Substitutions in a minibinder against a Caridea chitin-binding type-2 domain-containing protein

Target, chitin-binding type-2 domain-containing protein from Caridea: MARFLPGGFRIDSGFSCQGRLYGYYADVVNDCRAYHVCEPIVNENGELIEMAHFTFLCGQNTLFDQEHLACNHRGVAFPCSEAETIYDATNLQLRQEQEAREWEAQIEREQDSPFSL

Starting binder: MWYLPYDAYKDGKWLPPANPFIADDNILVAIVPLDKLPSKERIERLLKVFERLAREKGYNPDPNGRYLFKQ

Computed backbone of the complex, before any changes:
């Protein structure tokens, strides 16, 4: 496999979405210059079709900040060496925030229909 | 292995981006680990997820559907 990223970046960092929940995961092996998104794709019965694994690169002079789940400047970002210790907590918060947004959207649709219960 | 939102996989081959080693803040690119030639259905499924993730990151599809840009 040809190398496509400069600076000794390992395209296959050894990160796996197997056994993980939906979430954002700093690529610590590559010094958080990238992050992984694990997205379970389910059918209408809730059965897993695929655990999708996307790897995104942070822009120049940034690294993935596991605390804020975004790429930030190196001077501000959560320490890469500690990112793994907060994977579960930050991704739980992420999933809870998404559930709250979906709940609020559902309520708005019901409020916009004056004849619904 | 490189994955662009559209046209990144054609005729059983990955089409390389113009500069695969540079992240471009205006174009969102994802690397997807593909261990075998994926079906058209699998590619379309992955693109739907990718597009949702791109919108959550503040990227919008362009009129041609080729690239997603930040607002």
């Amino acid at each position: 496999m040809a190398r496509f990223l400069p600076g000794g970046f390992r395209i296959d960092s050894g990160f796996s979405c197997q056994g993980r929940l939906y979430g954002y995961y700093a690529d610590v092996v590559n010094d958080c210059r990238a992050y992984h998104v694990c997205e379970p794709i389910v059918n209408e019965n809730g059965e897993l079709i695929e655990m999708a694994h996307f790897t995104f690169l942070c822009g120049q002079n940034t690294l993935f900040d596991q605390e804020h789940l975004a790429c930030n400047h190196r001077g501000v970002a959560f320490p890469c060496s500690e990112a793994e210790t907060i994977y579960d907590a930050t991704n739980l918060q992420l999933r809870q925030e998404q559930e709250a947004r979906e709940w609020e959207a559902q309520i708005e649709r019901e409020q916009d229909s004056p004849f619904s219960l | 292995m490189w994955y662009l939102p559209y046209d990144a996989y054609k005729d059983g081959k990955w089409l390389p981006p113009a500069n695969p080693f540079i992240a471009d803040d205006n174009i969102l690119v994802a690397i997807v680990p593909l261990d075998k030639l994926p079906s058209k259905e699998r590619i379309e499924r992955l693109l739907k997820v990718f597009e949702r993730l791109a919108r959550e990151k503040g990227y919008n599809p362009d009129p041609n559907g080729r690239y997603l840009f930040k607002q």

All structures and binding outcomes here were predicted from modeled target–binder complexes, and none was measured.

1. R42Y+E56Q was made on the starting design. In the binder's helix, R42 had formed a salt bridge with target E50, while E56 had grazed target Y22 and Y24. If these substitutions were made, binding would probably be severely compromised. The variant could not be placed reliably on the target. Tyrosine cannot supply arginine's positive charge, so losing the ion pair was a plausible cause, although E56Q may have contributed.

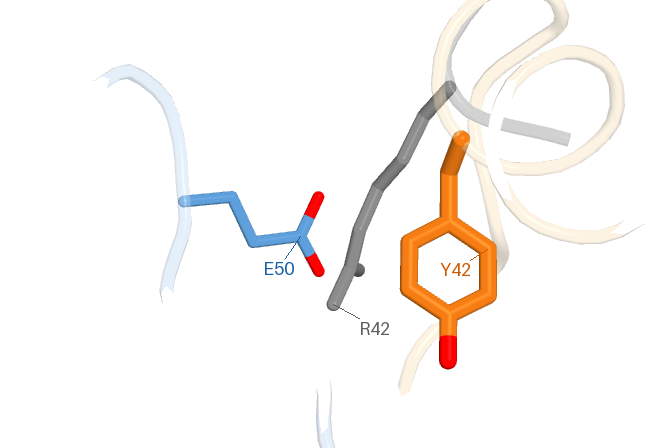
R42Y beside target E50, overlaid on the earlier pose, with the old side chain gray, the new one orange and target residues blue. Throughout, dashed lines are the polar contacts of just the one model drawn; the text counts only contacts that most of the models share.

2. L28N+I31L changed the binder's second strand, where L28 had rested on target F56 and I31 had shared a backbone hydrogen bond with target T55. Predicted binding after the change was much reduced, and no dependable binding mode emerged. Leucine and asparagine both favor strands less than β-branched isoleucine does, so the pair may have weakened the strand that met the target's backbone.

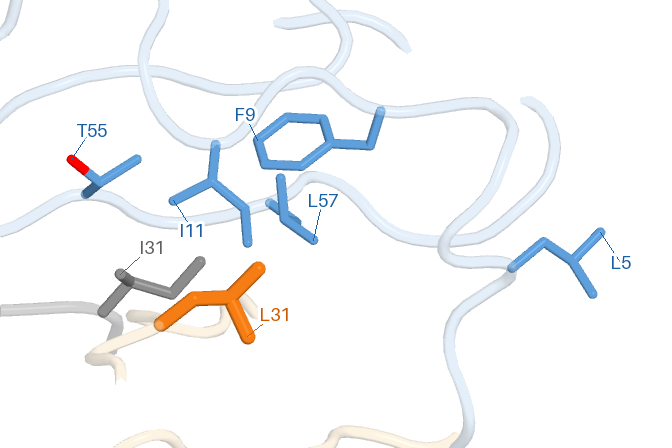
I31L with target L5, F9, I11, T55 and L57.

3. F21I+E56Q combined a loop substitution with the helix change from variant 1. Binder F21 had lain against target L5 and P6, and E56 had only brushed the target. Modeling suggested far poorer binding, with the binder's position unresolved. Isoleucine may have been a poor replacement for a flat ring against proline, but E56Q, shared by two unsuccessful variants, was also a suspect.

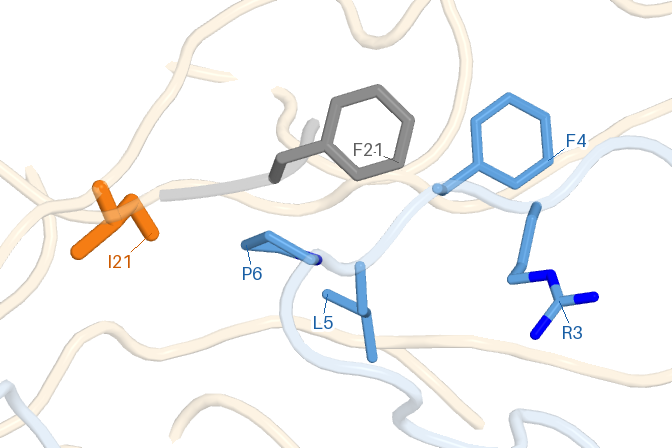
F21I overlaid on the earlier pose, near target R3, F4, L5 and P6.

4. R42D+R45I replaced two binder arginines that had both paired with target E50; R45 had also leaned on target I41 and I49. The computed effect was strongly affinity-reducing, and no credible complex was obtained. Both salt bridges were forfeited and an acid was introduced near a glutamate, which probably turned attraction into repulsion.

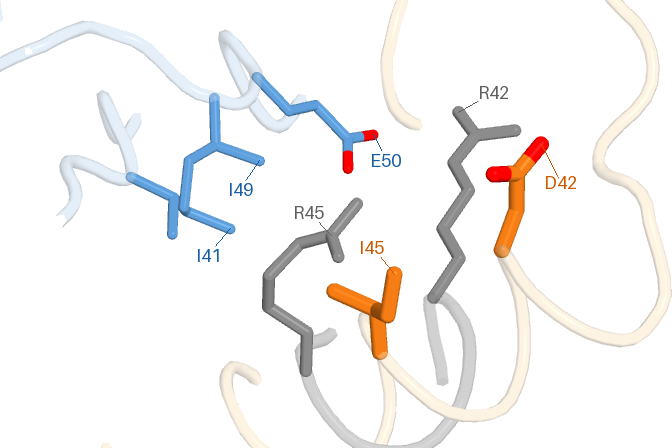
R45I and R42D overlaid on the earlier pose, with target I41, I49 and E50.

5. D25S+V32N altered binder loop residue D25, in marginal contact with target G59, and strand residue V32, which had sat against target F54. With these substitutions, binding would probably be badly impaired. The model gave no trustworthy placement. V32N seemed the likelier cause, since burying an amide against a phenyl ring costs hydrogen bonds to water without replacing them.

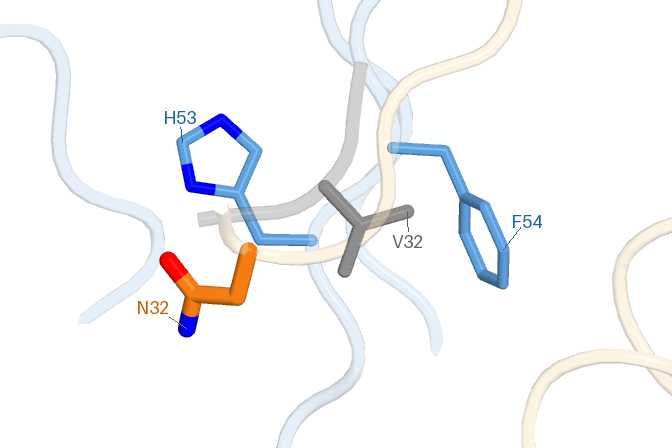
V32N beside target H53 and F54.

6. R42L+L53Q changed two positions in the binder's helix. R42 had paired with target E50, and L53 had covered target V37, F54 and F56. Binding afterward was tentatively predicted to be far weaker, and the docking remained uncertain. The variant removed a charge from an acidic site and put a polar group on a hydrophobic one; either mismatch might have been enough.

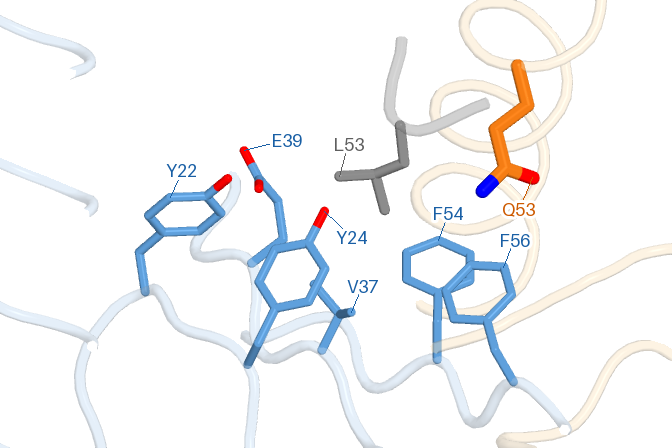
L53Q overlaid on the earlier pose, with target Y22, Y24, V37, E39, F54 and F56.

7. F21L+V32S replaced the binder's contacts with target L5 and P6 (F21) and target F54 (V32). The calculation suggested much poorer binding and yielded no reliable arrangement. Like variant 3 it lacked the ring at 21, and like variant 5 it had a polar residue at 32. Lost nonpolar surface was a reasonable explanation, though neither position had been changed alone.

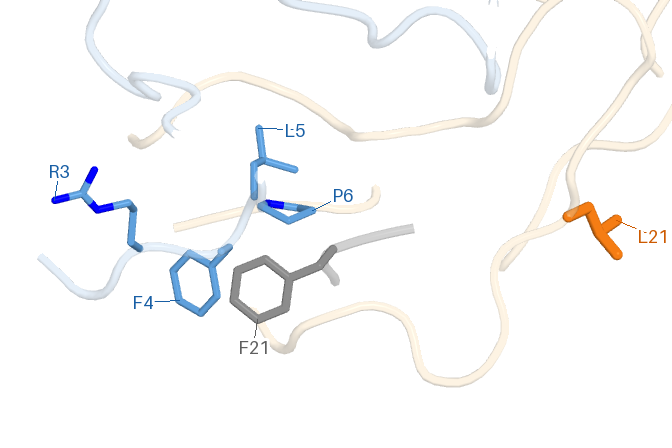
F21L overlaid on the earlier pose, near target R3, F4, L5 and P6.

8. R42Q+L46F altered binder R42, the partner of target E50, and L46, one helical turn along, which had touched target A52 and F54. The pair was predicted to be affinity-reducing, though less severely than the earlier variants. Q42 only skimmed E50, while F46 reached target I41, E50, A52 and F54. The binder shifted, separating its A30 from target F54 and its K57 from target F56. The larger ring apparently did not make up for the missing salt bridge and may have displaced the helix.

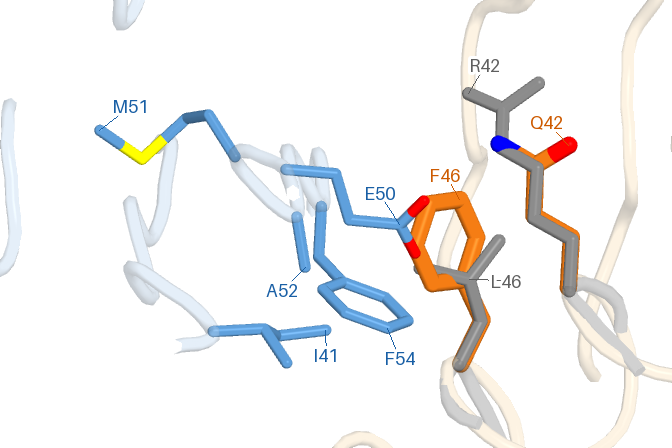
L46F and R42Q with target I41, E50, M51, A52 and F54.

9. D25G+F50R changed binder D25, at the fringe of target G59, and helix residue F50, which had nestled against target F54 and F56. If the pair were introduced, binding would probably suffer greatly. No convincing bound structure resulted. Placing a charge in this aromatic cluster was the more obvious liability, though glycine could also have loosened the loop.

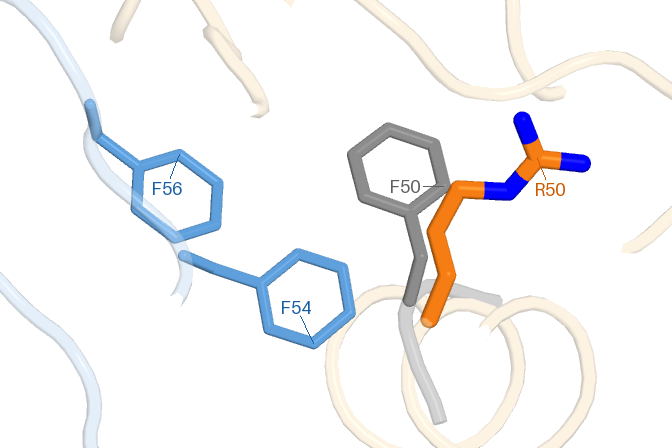
F50R beside target F54 and F56.

10. D7L+K57M changed binder D7, a first-strand residue with no persistent target contact, and helix residue K57, which had hydrogen-bonded to target Y35 and lain against Y35 and F56. Predicted binding after the change was improved, and this became the best design so far. L7 reached target F54, while M57 contacted target Y24, Y35 and F56. Both substitutions exchanged a charge for a hydrophobic side chain near aromatic rings, which probably outweighed the lost hydrogen bond. Their separate contributions were unknown.

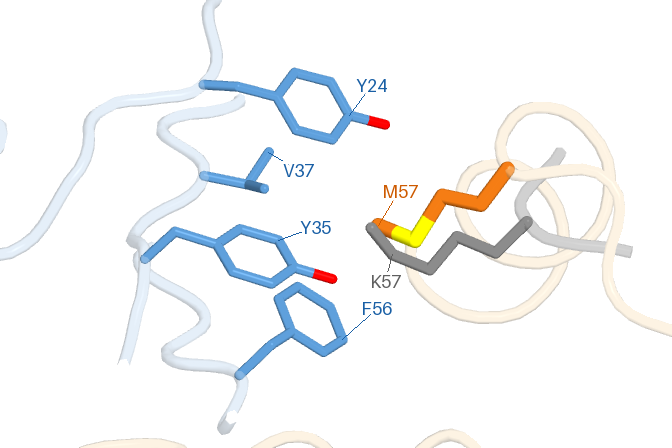
K57M with target Y24, Y35, V37 and F56.

11. V29Y+R45Y was built on variant 10. Binder V29 had lightly touched target T55, F56 and L57, and R45 had spanned target I41, I49 and E50. Modeling pointed to far poorer binding. Y29 made only slight contact with T55 and F56, Y45 kept only I41, and binder V49 lost its own contact with I41. Arginine probably suited position 45 because its long stem covered the isoleucines while its tip paired with E50.

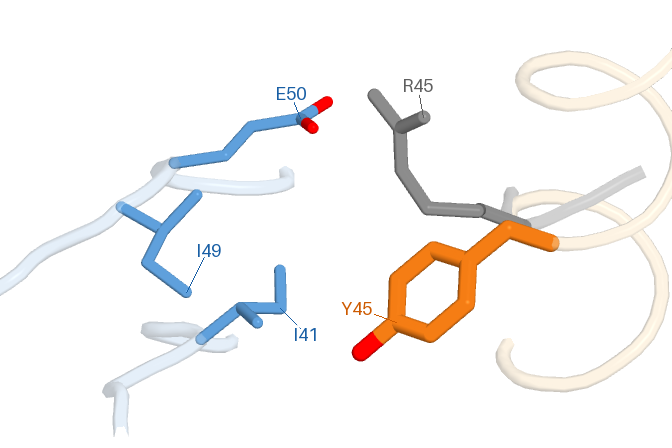
R45Y with target I41, I49 and E50.

12. Y6I+P33N replaced binder Y6, which had no lasting target contact, and P33, which had rested against target H53. The pair was predicted to be roughly affinity-neutral, so variant 10 remained the best design so far. I6 grazed target F54. N33 stayed against H53 and added hydrogen bonds to it, one between backbones, as proline's nitrogen cannot donate. These bonds brought no evident net gain, perhaps because they only replaced bonds to water.

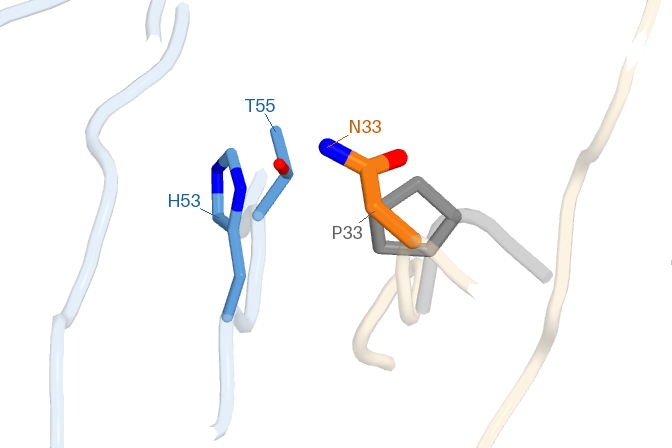
P33N beside target H53 and T55.

13. Y6F+L37K changed two binder residues without stable target contacts, Y6 in the first strand and L37 in a loop. With these substitutions, binding would probably be improved, and the variant became the best design so far. F6 settled against target F54, while K37 stayed clear of the target. Binder A23 and V29 gained contact with target L57, V29 also through a backbone hydrogen bond, and binder F21 lost a contact with target F9. Removing the hydroxyl may have let the ring join the hydrophobic cluster, although an indirect benefit from L37K was possible.

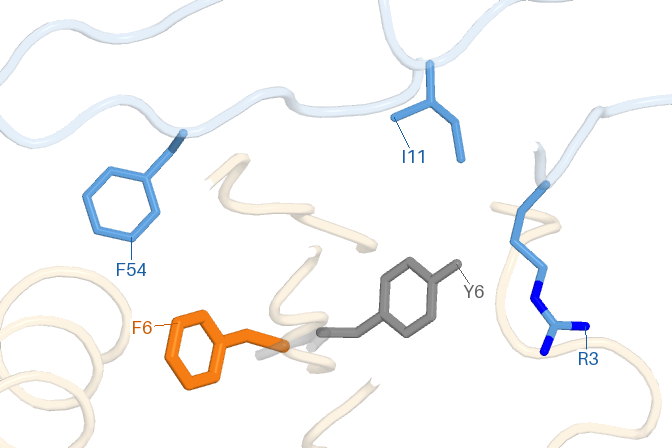
Y6F with target R3, I11 and F54.

14. P5I+I27V was made on variant 13, at one position in each of the binder's first two strands; neither residue had consistently touched the target. Binding after the change was tentatively predicted to be improved, making this the best design so far. The new side chains made no steady contact either. Elsewhere, binder D25 gained a hydrogen bond to the backbone of target Q60, and I31 another to target T55, while binder A23 left target L57 and M57 left target Y24. The effect seemed indirect, possibly because replacing proline regularized the binder's sheet.

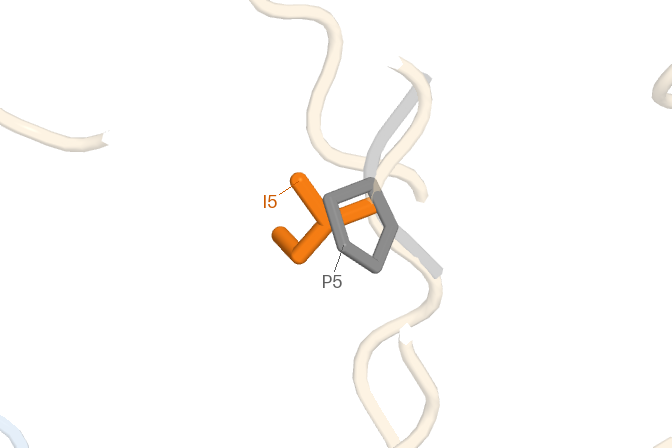
P5I, with no target residue near enough to be drawn.

15. D25L+L28S, built on variant 14, replaced binder D25, hydrogen-bonded to the backbone of target Q60, and L28, which had lain on target F56. The calculation suggested essentially unchanged binding, and variant 14 was kept. L25 lay against target G59, S28 only brushed F56, and I31 lost its added bond to target T55. Binder Y3 gained contact with target M1, and I5 and L7 with target F4, which may have offset the losses. Neither D25 nor L28 appeared indispensable, casting more suspicion on their partner substitutions in variants 2, 5 and 9.

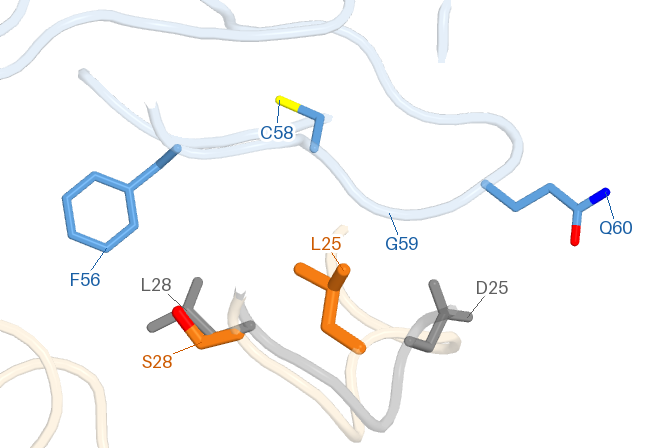
D25L and L28S with target F56, C58, G59 and Q60.

16. V29S+A30L changed neighbors in the binder's second strand. V29 had held target L57 through packing and a backbone hydrogen bond, and A30 had touched target F56. The computed effect was strongly affinity-reducing. S29 merely grazed F56, L30 pressed on target F54 and F56, and the binder moved. Binder L46, M57 and Q71 gained contacts, but F6 left F54, and the D25–Q60 and added I31–T55 bonds disappeared. Leucine may have wedged the strands apart while serine weakened their pairing.

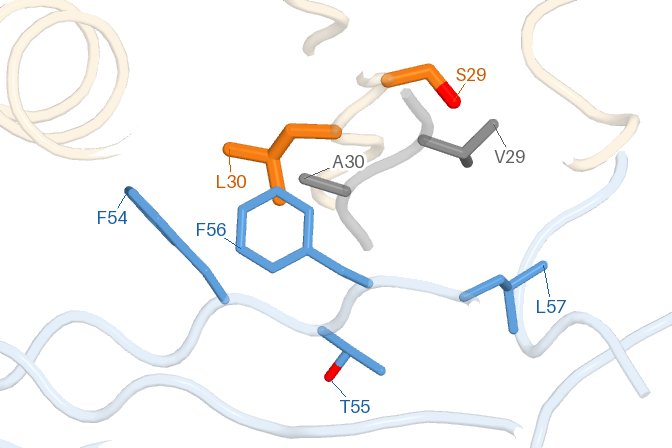
A30L and V29S with target F54, T55, F56 and L57.

17. F21Y+M57P replaced binder F21, then against target L5, and M57, against target F56. If both were made, binding would probably be greatly compromised. Y21 only skimmed target L5, P6 and G7, and P57 had no stable contact. The binder shifted, its L46 trading target A52 for F54 and its I31 losing the added bond to target T55. Proline probably disturbed the helix, and the new hydroxyl may have fitted poorly at a nonpolar site.

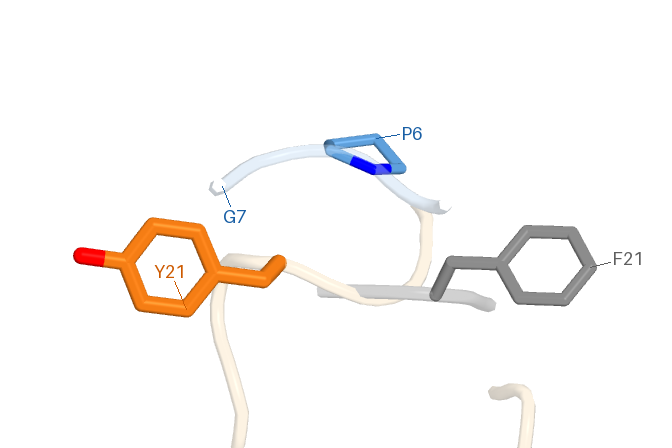
F21Y near target P6 and G7, with the old binder overlaid on the new pose.

The best design overall was variant 14, carrying P5I+Y6F+D7L+I27V+L37K+K57M. Its interface was modeled with confidence, and its predicted binding was far better than that of the starting design.

Final binder: MWYLIFLAYKDGKWLPPANPFIADDNVLVAIVPLDKKPSKERIERLLKVFERLAREMGYNPDPNGRYLFKQ

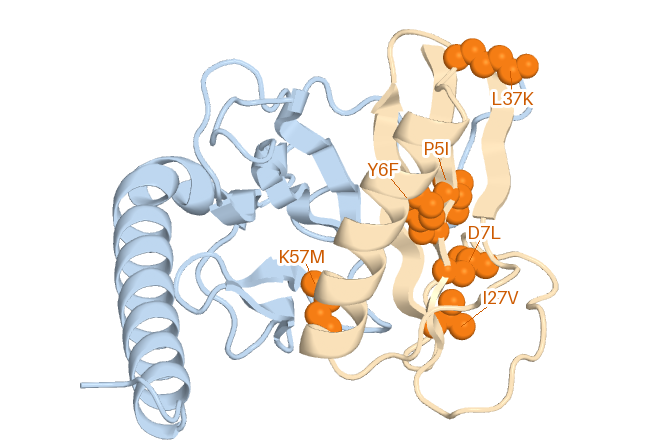
The final complex, with the target pale blue, the binder pale orange and side chains that differ from the start as orange spheres.

The predictions favored hydrophobic cover for target F54 and F56, supplied by binder F6, A30, V32, V49, F50, L53 and M57, with a small residue at 30. They also favored backbone pairing of binder V29 and I31 with target L57 and T55, with β-branched side chains at both positions. On the acidic flank, binder R42 and R45 paired with target E50, and R52 with target E39. Leucine at binder 46 and phenylalanine at 21 were retained against target A52 and L5, while positions 25, 28 and 33 appeared more tolerant.

Since every variant carried two substitutions, these single-position preferences remained inferences. The predictions argued against removing the arginines facing target E50, placing polar or charged residues at binder 32, 50 or 53, adding bulk at 30 or 46, replacing F21, or putting proline at 57.